# Shaping a minibinder against a DUF2007 protein

Picture a methionine on a β-strand, with a phenylalanine on one side of it in the chain and a threonine and a tyrosine on the other. It belongs to our target, a DUF2007 domain-containing protein from Erysipelotrichaceae, of which we may be seeing just one domain.

Here is the target: MLTIFNRTVVFMTYNEENMRKACFSLEHCNIDYILKTTKIADVYAKDEGLQIAYKVYVRKDKANEAQACIHKALFDED

And here is our starting design, a helical minibinder of 83 residues: SLREKLAELKKMLEELKKMKTKKEKKALARKLMSKMLEVNEEVEKLEEAIEEAAEAGEEAKEEVKEITAMLFYRSDEIMKAAQ

This is the structural model for those sequences.
């Protein structure tokens, strides 16, 4: 069971499309996750306004598997 | 320190941009993403500690916010460079 005590971040992005790809890949790999959103100042992009920021958490014991699943989906564009 | 770890990540990102093969790029990108997530864990622990130490908090809170924004930006740069 995924809780605030046994979770870790496995993906973080400002890009909604990449967030959706990551979450979809975890669903396909059958890995439970939590998506958290916040608004933060984006000091490194041209847009100086607040930016929606996405963090994806999974159970710590699933972190390596989750990262592999996400990285395949995002970096391997077959 | 966190600043030193961020500088190392930037150096590795510059190396990633110079690589020619997709296989080498993907391998380094995965390593970079893992290291970046490790740095984020340290930042989250620091953020919790700062909130507990109310009197020291405001300058440290701003630094945590800046580093957090940098990590999000670096994550997206890694993904672009790995394409």
């Amino acid at each position: 069971m995924l809780t605030i005590f046994n979770r870790t971040v496995v993906f973080m992005t400002y890009n909604e499309e990449n967030m959706r790809k990551a979450c979809f890949s975890l669903e396909h790999c059958n890995i439970d996750y939590i998506l958290k959103t916040t608004k933060i100042a984006d000091v490194y992009a041209k847009d100086e306004g607040l930016q929606i920021a996405y963090k994806v958490y999974v159970r710590k014991d699933k972190a390596n598997e989750a990262q592999a699943c996400i990285h395949k989906a995002l970096f391997d564009e077959d | 320190s966190l600043r030193e770890k961020l500088a190392e990540l930037k150096k590795m990102l510059e190396e990633l941009k110079k690589m020619k093969t997709k296989k080498e790029k993907k391998a380094l990108a995965r390593k970079l993403m893992s290291k970046m997530l490790e740095v984020n864990e340290e930042v989250e622990k620091l953020e919790e500690a700062i909130e507990e130490a109310a009197e020291a908090g405001e300058e440290a809170k701003e630094e945590v916010k800046e580093i957090t924004a940098m990590l999000f930006y670096r994550s997206d740069e890694i993904m672009k460079a790995a394409q």

Every structure here is a model, and every effect on binding is a prediction from evaluating those models. We compare each mutant with the baseline, the best design so far. At first that is the starting design, which has no reliable placement on the target.

## The binder's second and third helices

We begin with K to A at position 26, in helix 2, and the predicted effect is neutral. Neither the charged lysine nor the small alanine gives a settled complex, so we keep the baseline.

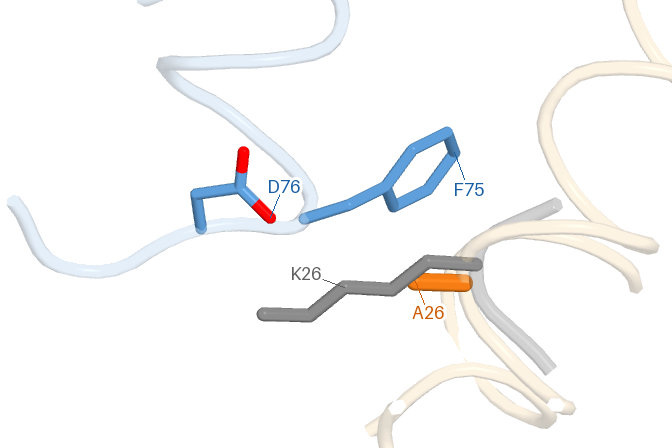
K to A at position 26 near target F75 and D76, with the old side chain gray, the new one orange and target residues blue. In every panel, a dashed line is a polar contact in that particular model; the description keeps to bonds found in a majority of the models.

Next come M to V at position 79, in helix 3, and Q to N at position 83, the chain's end. The predicted effect is again neutral. Both side chains shorten, but the binder's placement stays uncertain.

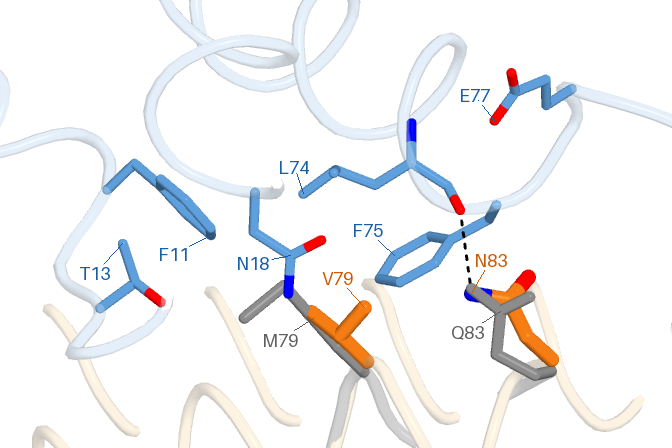
M to V at position 79 and Q to N at position 83, with target F11, N18, L74 and F75.

For L to N at position 37, in helix 2, the predicted effect is negative. A polar amide replaces a hydrophobic side chain, though we have no dependable contacts to explain the loss.

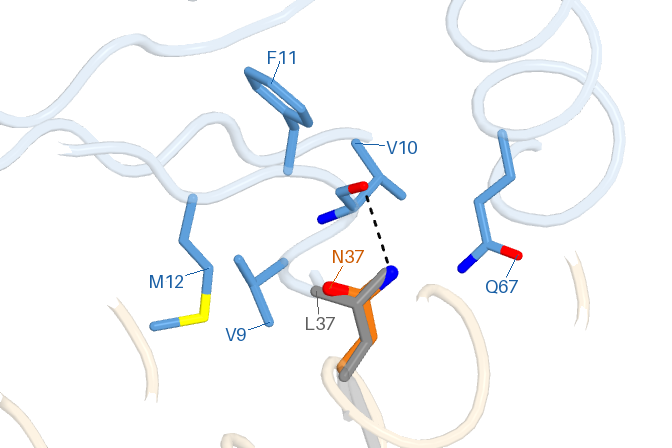
L to N at position 37, with target V9, V10, M12 and Q67.

Now take M to F at position 70 with F to W at position 72. The predicted effect is negative. Both add aromatic bulk to helix 3; crowding is conceivable, but neither design docks convincingly enough to show it.

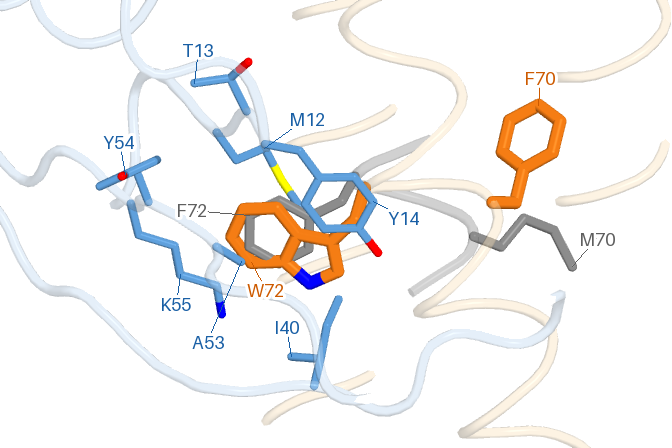
M to F at position 70 and F to W at position 72, with target M12, Y14 and K55.

A to G at position 82 has a negative predicted effect. There are no trustworthy contacts to compare, but glycine may loosen the end of helix 3.

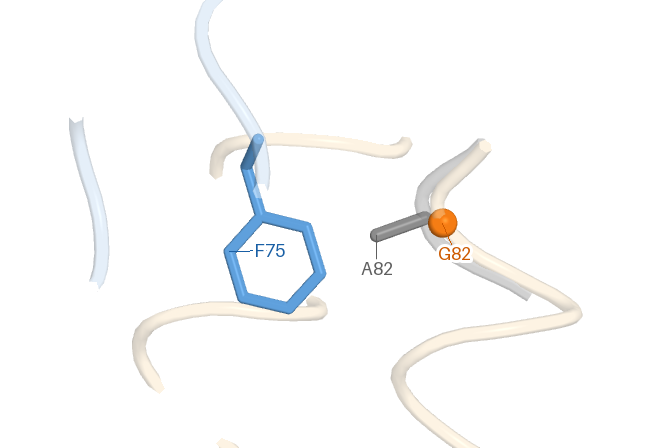
A to G at position 82, with target F75.

With M to L at position 70 and D to H at position 76, the predicted effect is neutral. Helix 3 loses a negative charge, and the binding arrangement remains unresolved.

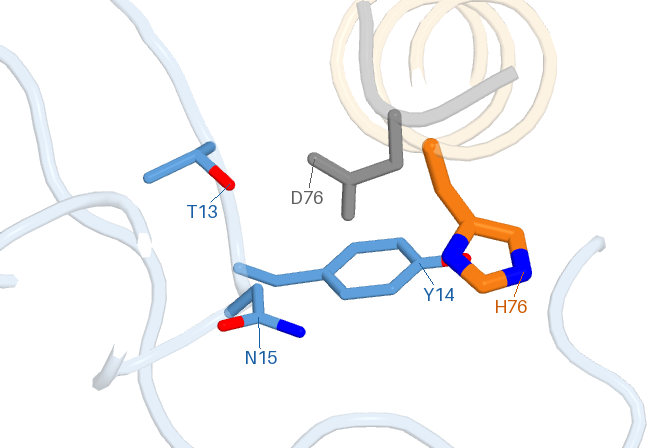
D to H at position 76, with target T13, Y14 and N15.

Pair S to A at position 75 with M to F at position 79, and the prediction shows no real change. Removing a hydroxyl and adding a ring does not settle helix 3 onto the target.

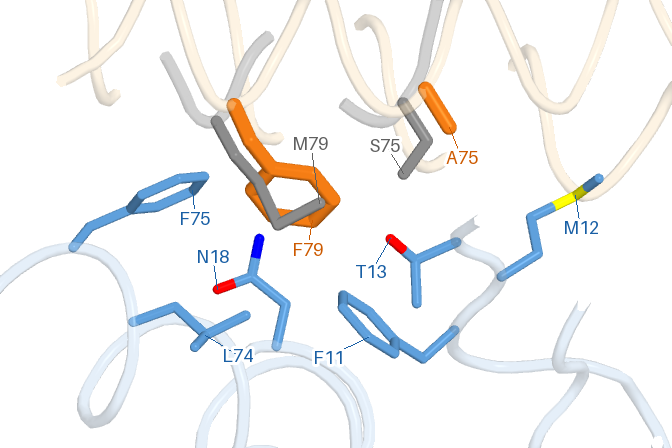
S to A at position 75 and M to F at position 79, with target F11, M12 and F75.

Back in helix 2, E to T at position 41 is predicted to be neutral. We trade a long acid for a short alcohol, with no reliable contact for either.

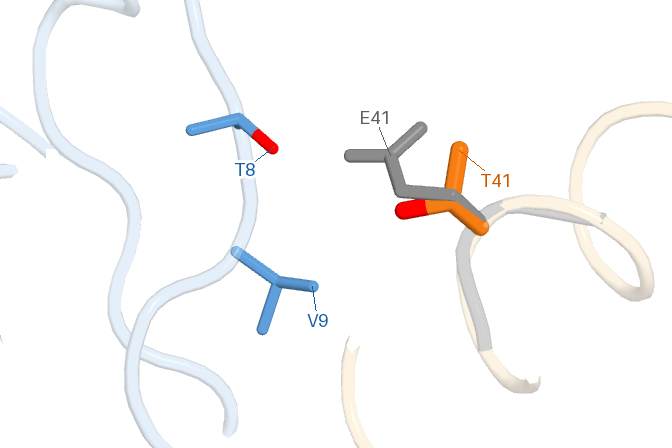
E to T at position 41, with target T8 and V9.

Our next mutant combines F to V at position 72 and S to Q at position 75, with a negative predicted effect. One side chain shrinks and the other grows; without a credible complex, we cannot blame either individually.

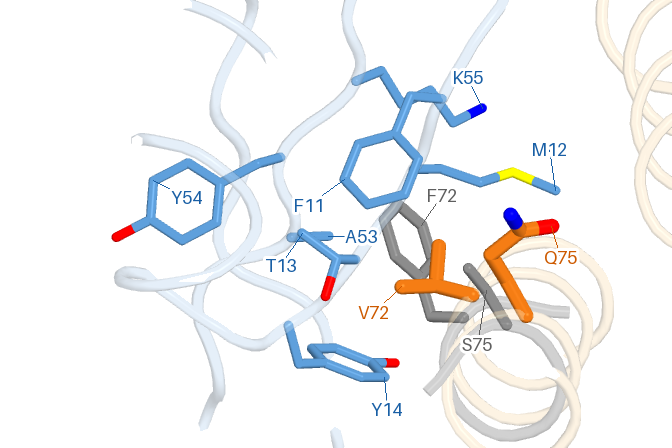
F to V at position 72 and S to Q at position 75, with target M12, T13 and Y14.

For A to G at position 69, in helix 3, the predicted effect is neutral. Where alanine had no defined partner, the glycine makes a backbone hydrogen bond with target Y14. That is not enough to displace the baseline.

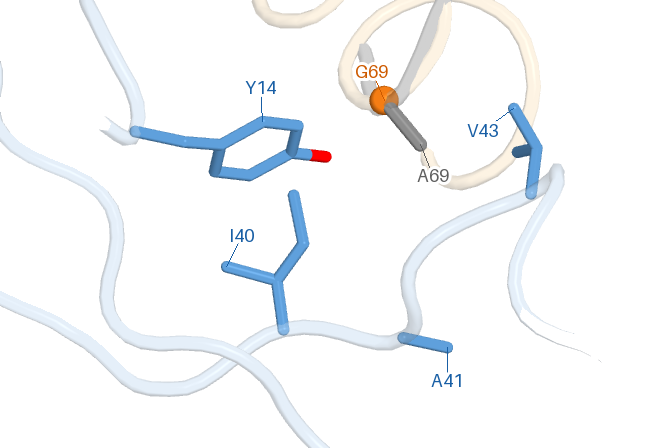
A to G at position 69, with target Y14 and I40.

S to V at position 34, in helix 2, comes with F to E at position 72, and the predicted effect is negative. Docking stays uncertain. Every mutant replacing the binder's F72 has lost ground, which hints that its ring matters, although each carries a second mutation.

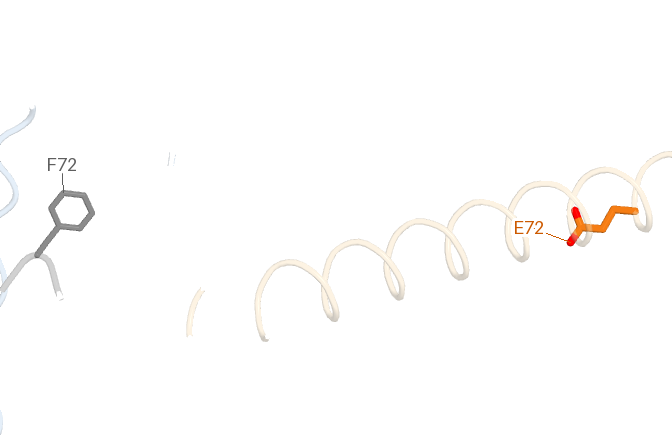
F to E at position 72, with the old binder laid onto the new pose and no target residue close enough to draw.

Then we shorten two side chains in helix 2: L to V at position 37 and E to D at position 41. The predicted effect is neutral. Each keeps its chemical character, the placement is still doubtful, and our baseline remains the starting design.

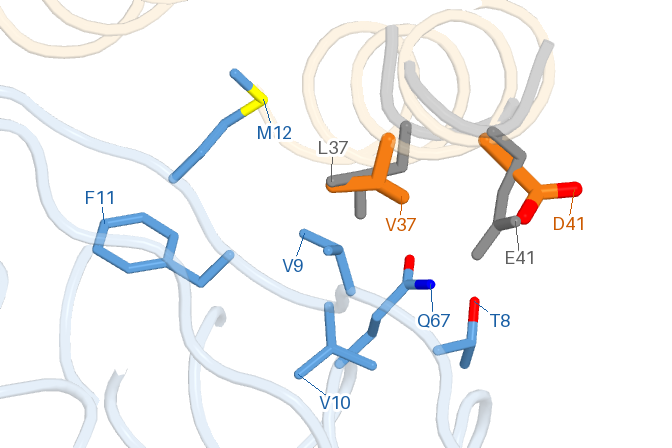
L to V at position 37 and E to D at position 41, with target T8, V9, V10 and M12.

## Helix 3 and the target's loops and helices

Consider Y to R at position 73 together with A to V at position 82. The predicted effect is positive, and this mutant becomes the baseline. We go from an uncertain placement to a defined one: the binder's R73 lies against target D42 and Y44 and forms a salt bridge with D42, while V82 rests on target F75. A cation suits an acidic loop, and valine suits an aromatic surface, so either mutation could contribute.

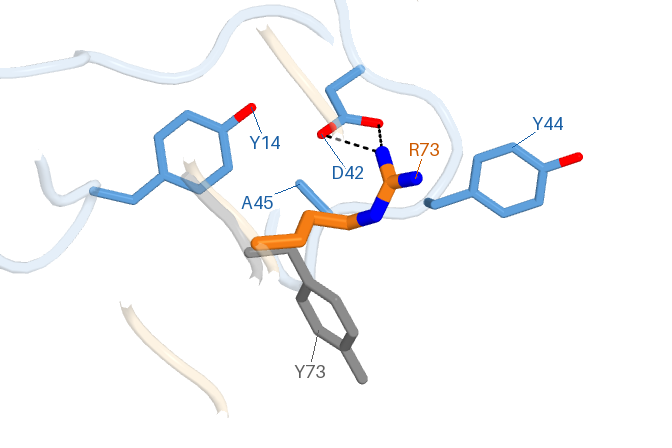
Y to R at position 73, with target Y14, D42 and Y44.

R to T at position 73, on its own, gives a negative predicted effect. The contacts with target D42 and Y44 disappear, along with any confidence in the placement, even though the binder's V82 remains. We can infer that arginine's reach and charge help locate the binder, and we keep it.

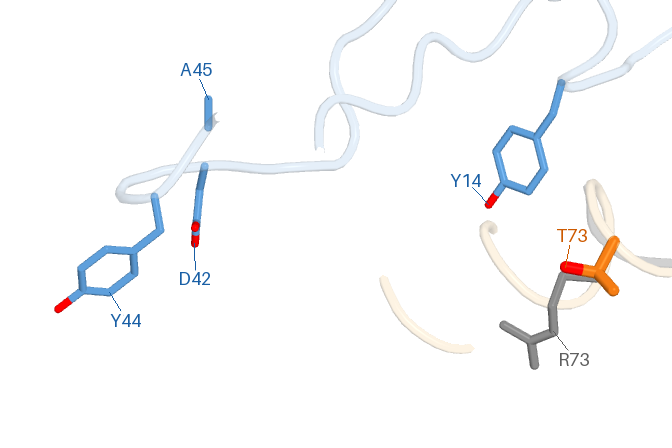
R to T at position 73, with target Y14, D42 and Y44.

Now we try E to D at position 14, in helix 1, with M to I at position 79. Here the predicted effect is positive, and both are carried forward. Position 14 has no persistent target contact either way. At 79, methionine touches target L74 and F75; isoleucine keeps these and adds F11 and N18. Meanwhile, hydrogen bonds from binder N40 to target K55 and from binder E41 to target T8 are lost.

Better hydrophobic packing is a plausible explanation, but the mutations are not separated. Recall that valine and phenylalanine at 79 brought no gain, though with different partner mutations and in a binder lacking a settled position.

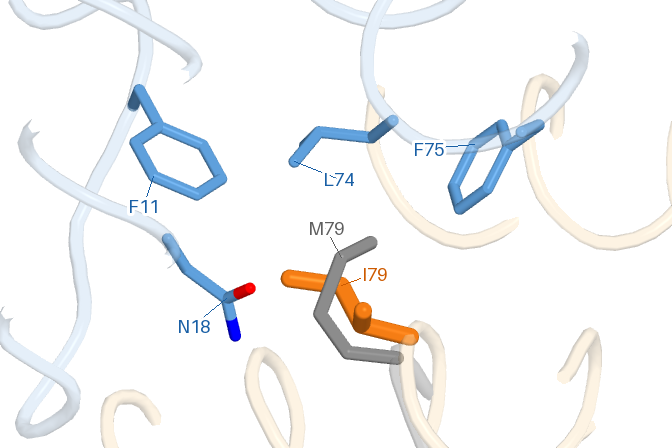
M to I at position 79, with target F11, N18, L74 and F75.

## Helix 2 and the target's strand

We return to L to N at position 37, on this baseline, and the predicted effect is negative. Leucine covers target V9, V10, M12 and Q67. Asparagine keeps V9 and V10 and hydrogen-bonds to the V10 backbone, but gives up M12 and Q67. The binder's M36 also loses target M12.

There are gains elsewhere: binder S34 hydrogen-bonds to target Q67, and binder N40 touches target V9 and bonds to K55. Apparently these do not repay the lost hydrophobic cover, so leucine stays.

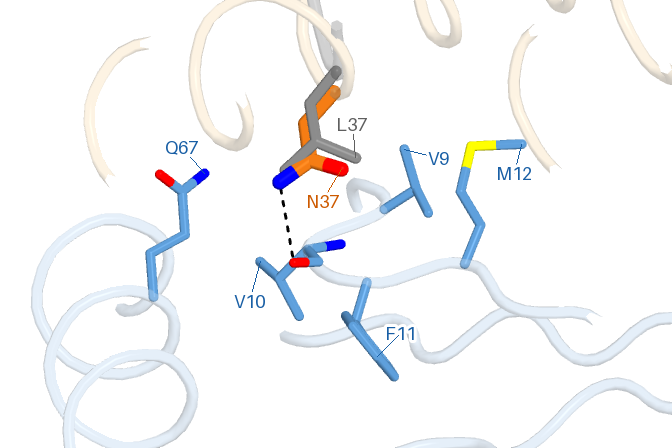
L to N at position 37, with target V9, V10, M12 and Q67.

## The binder's connecting loop

With E to G at position 55, the predicted effect is strongly positive, and we keep the mutation. Neither residue makes a lasting contact with the target, although the hydrogen bond from binder E41 to target T8 returns. The contacts alone do not explain so large a gain. Glycine may let the loop turn more easily and seat helices 2 and 3 better.

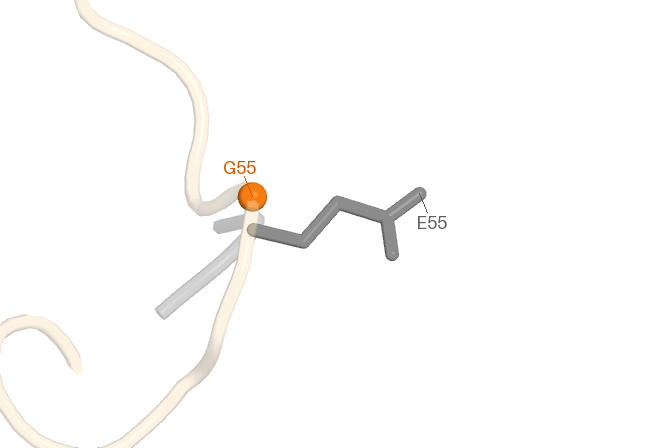
E to G at position 55, with no target residue close enough to draw.

## The whole interface

That mutant is our best design, predicted to be far better than the start and to form a well-defined interface. It carries D14, G55, R73, I79 and V82.

Its sequence is: SLREKLAELKKMLDELKKMKTKKEKKALARKLMSKMLEVNEEVEKLEEAIEEAAGAGEEAKEEVKEITAMLFRRSDEIIKAVQ

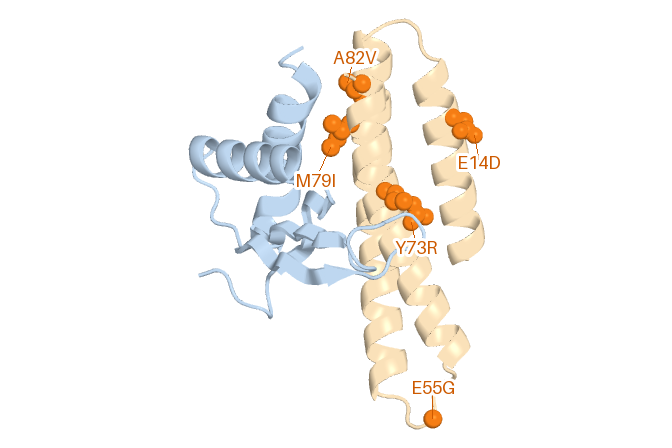
The final complex, with the target pale blue, the binder pale orange and side chains that differ from the start as orange spheres.

So what do the predictions favor? First, hydrophobic cover for target M12, our opening methionine, from binder M36, L37, L71 and F72. The F72 ring also spreads across target T13, Y14, I40 and A53 to K55. Second, nonpolar side chains around target F75, from binder A29, M33, I78 and V82, with I79 fitting beside target F11 and L74.

Third, they favor complementary charges, with the clearest evidence for binder R73 against target D42. The model also pairs binder K22 with target D78, binder K26 and R30 with target D76, and binder E44 with target K55. Binder S75 and D76 hydrogen-bond along target M12 to Y14. These supporting contacts are not tested individually in the settled complex.

Away from the target, the predictions favor glycine at binder position 55. They argue against asparagine at 37, threonine at 73, glycine at 82 and, more tentatively, replacing F72. Above all, they caution against trading hydrophobic packing around target M12 for extra hydrogen bonds.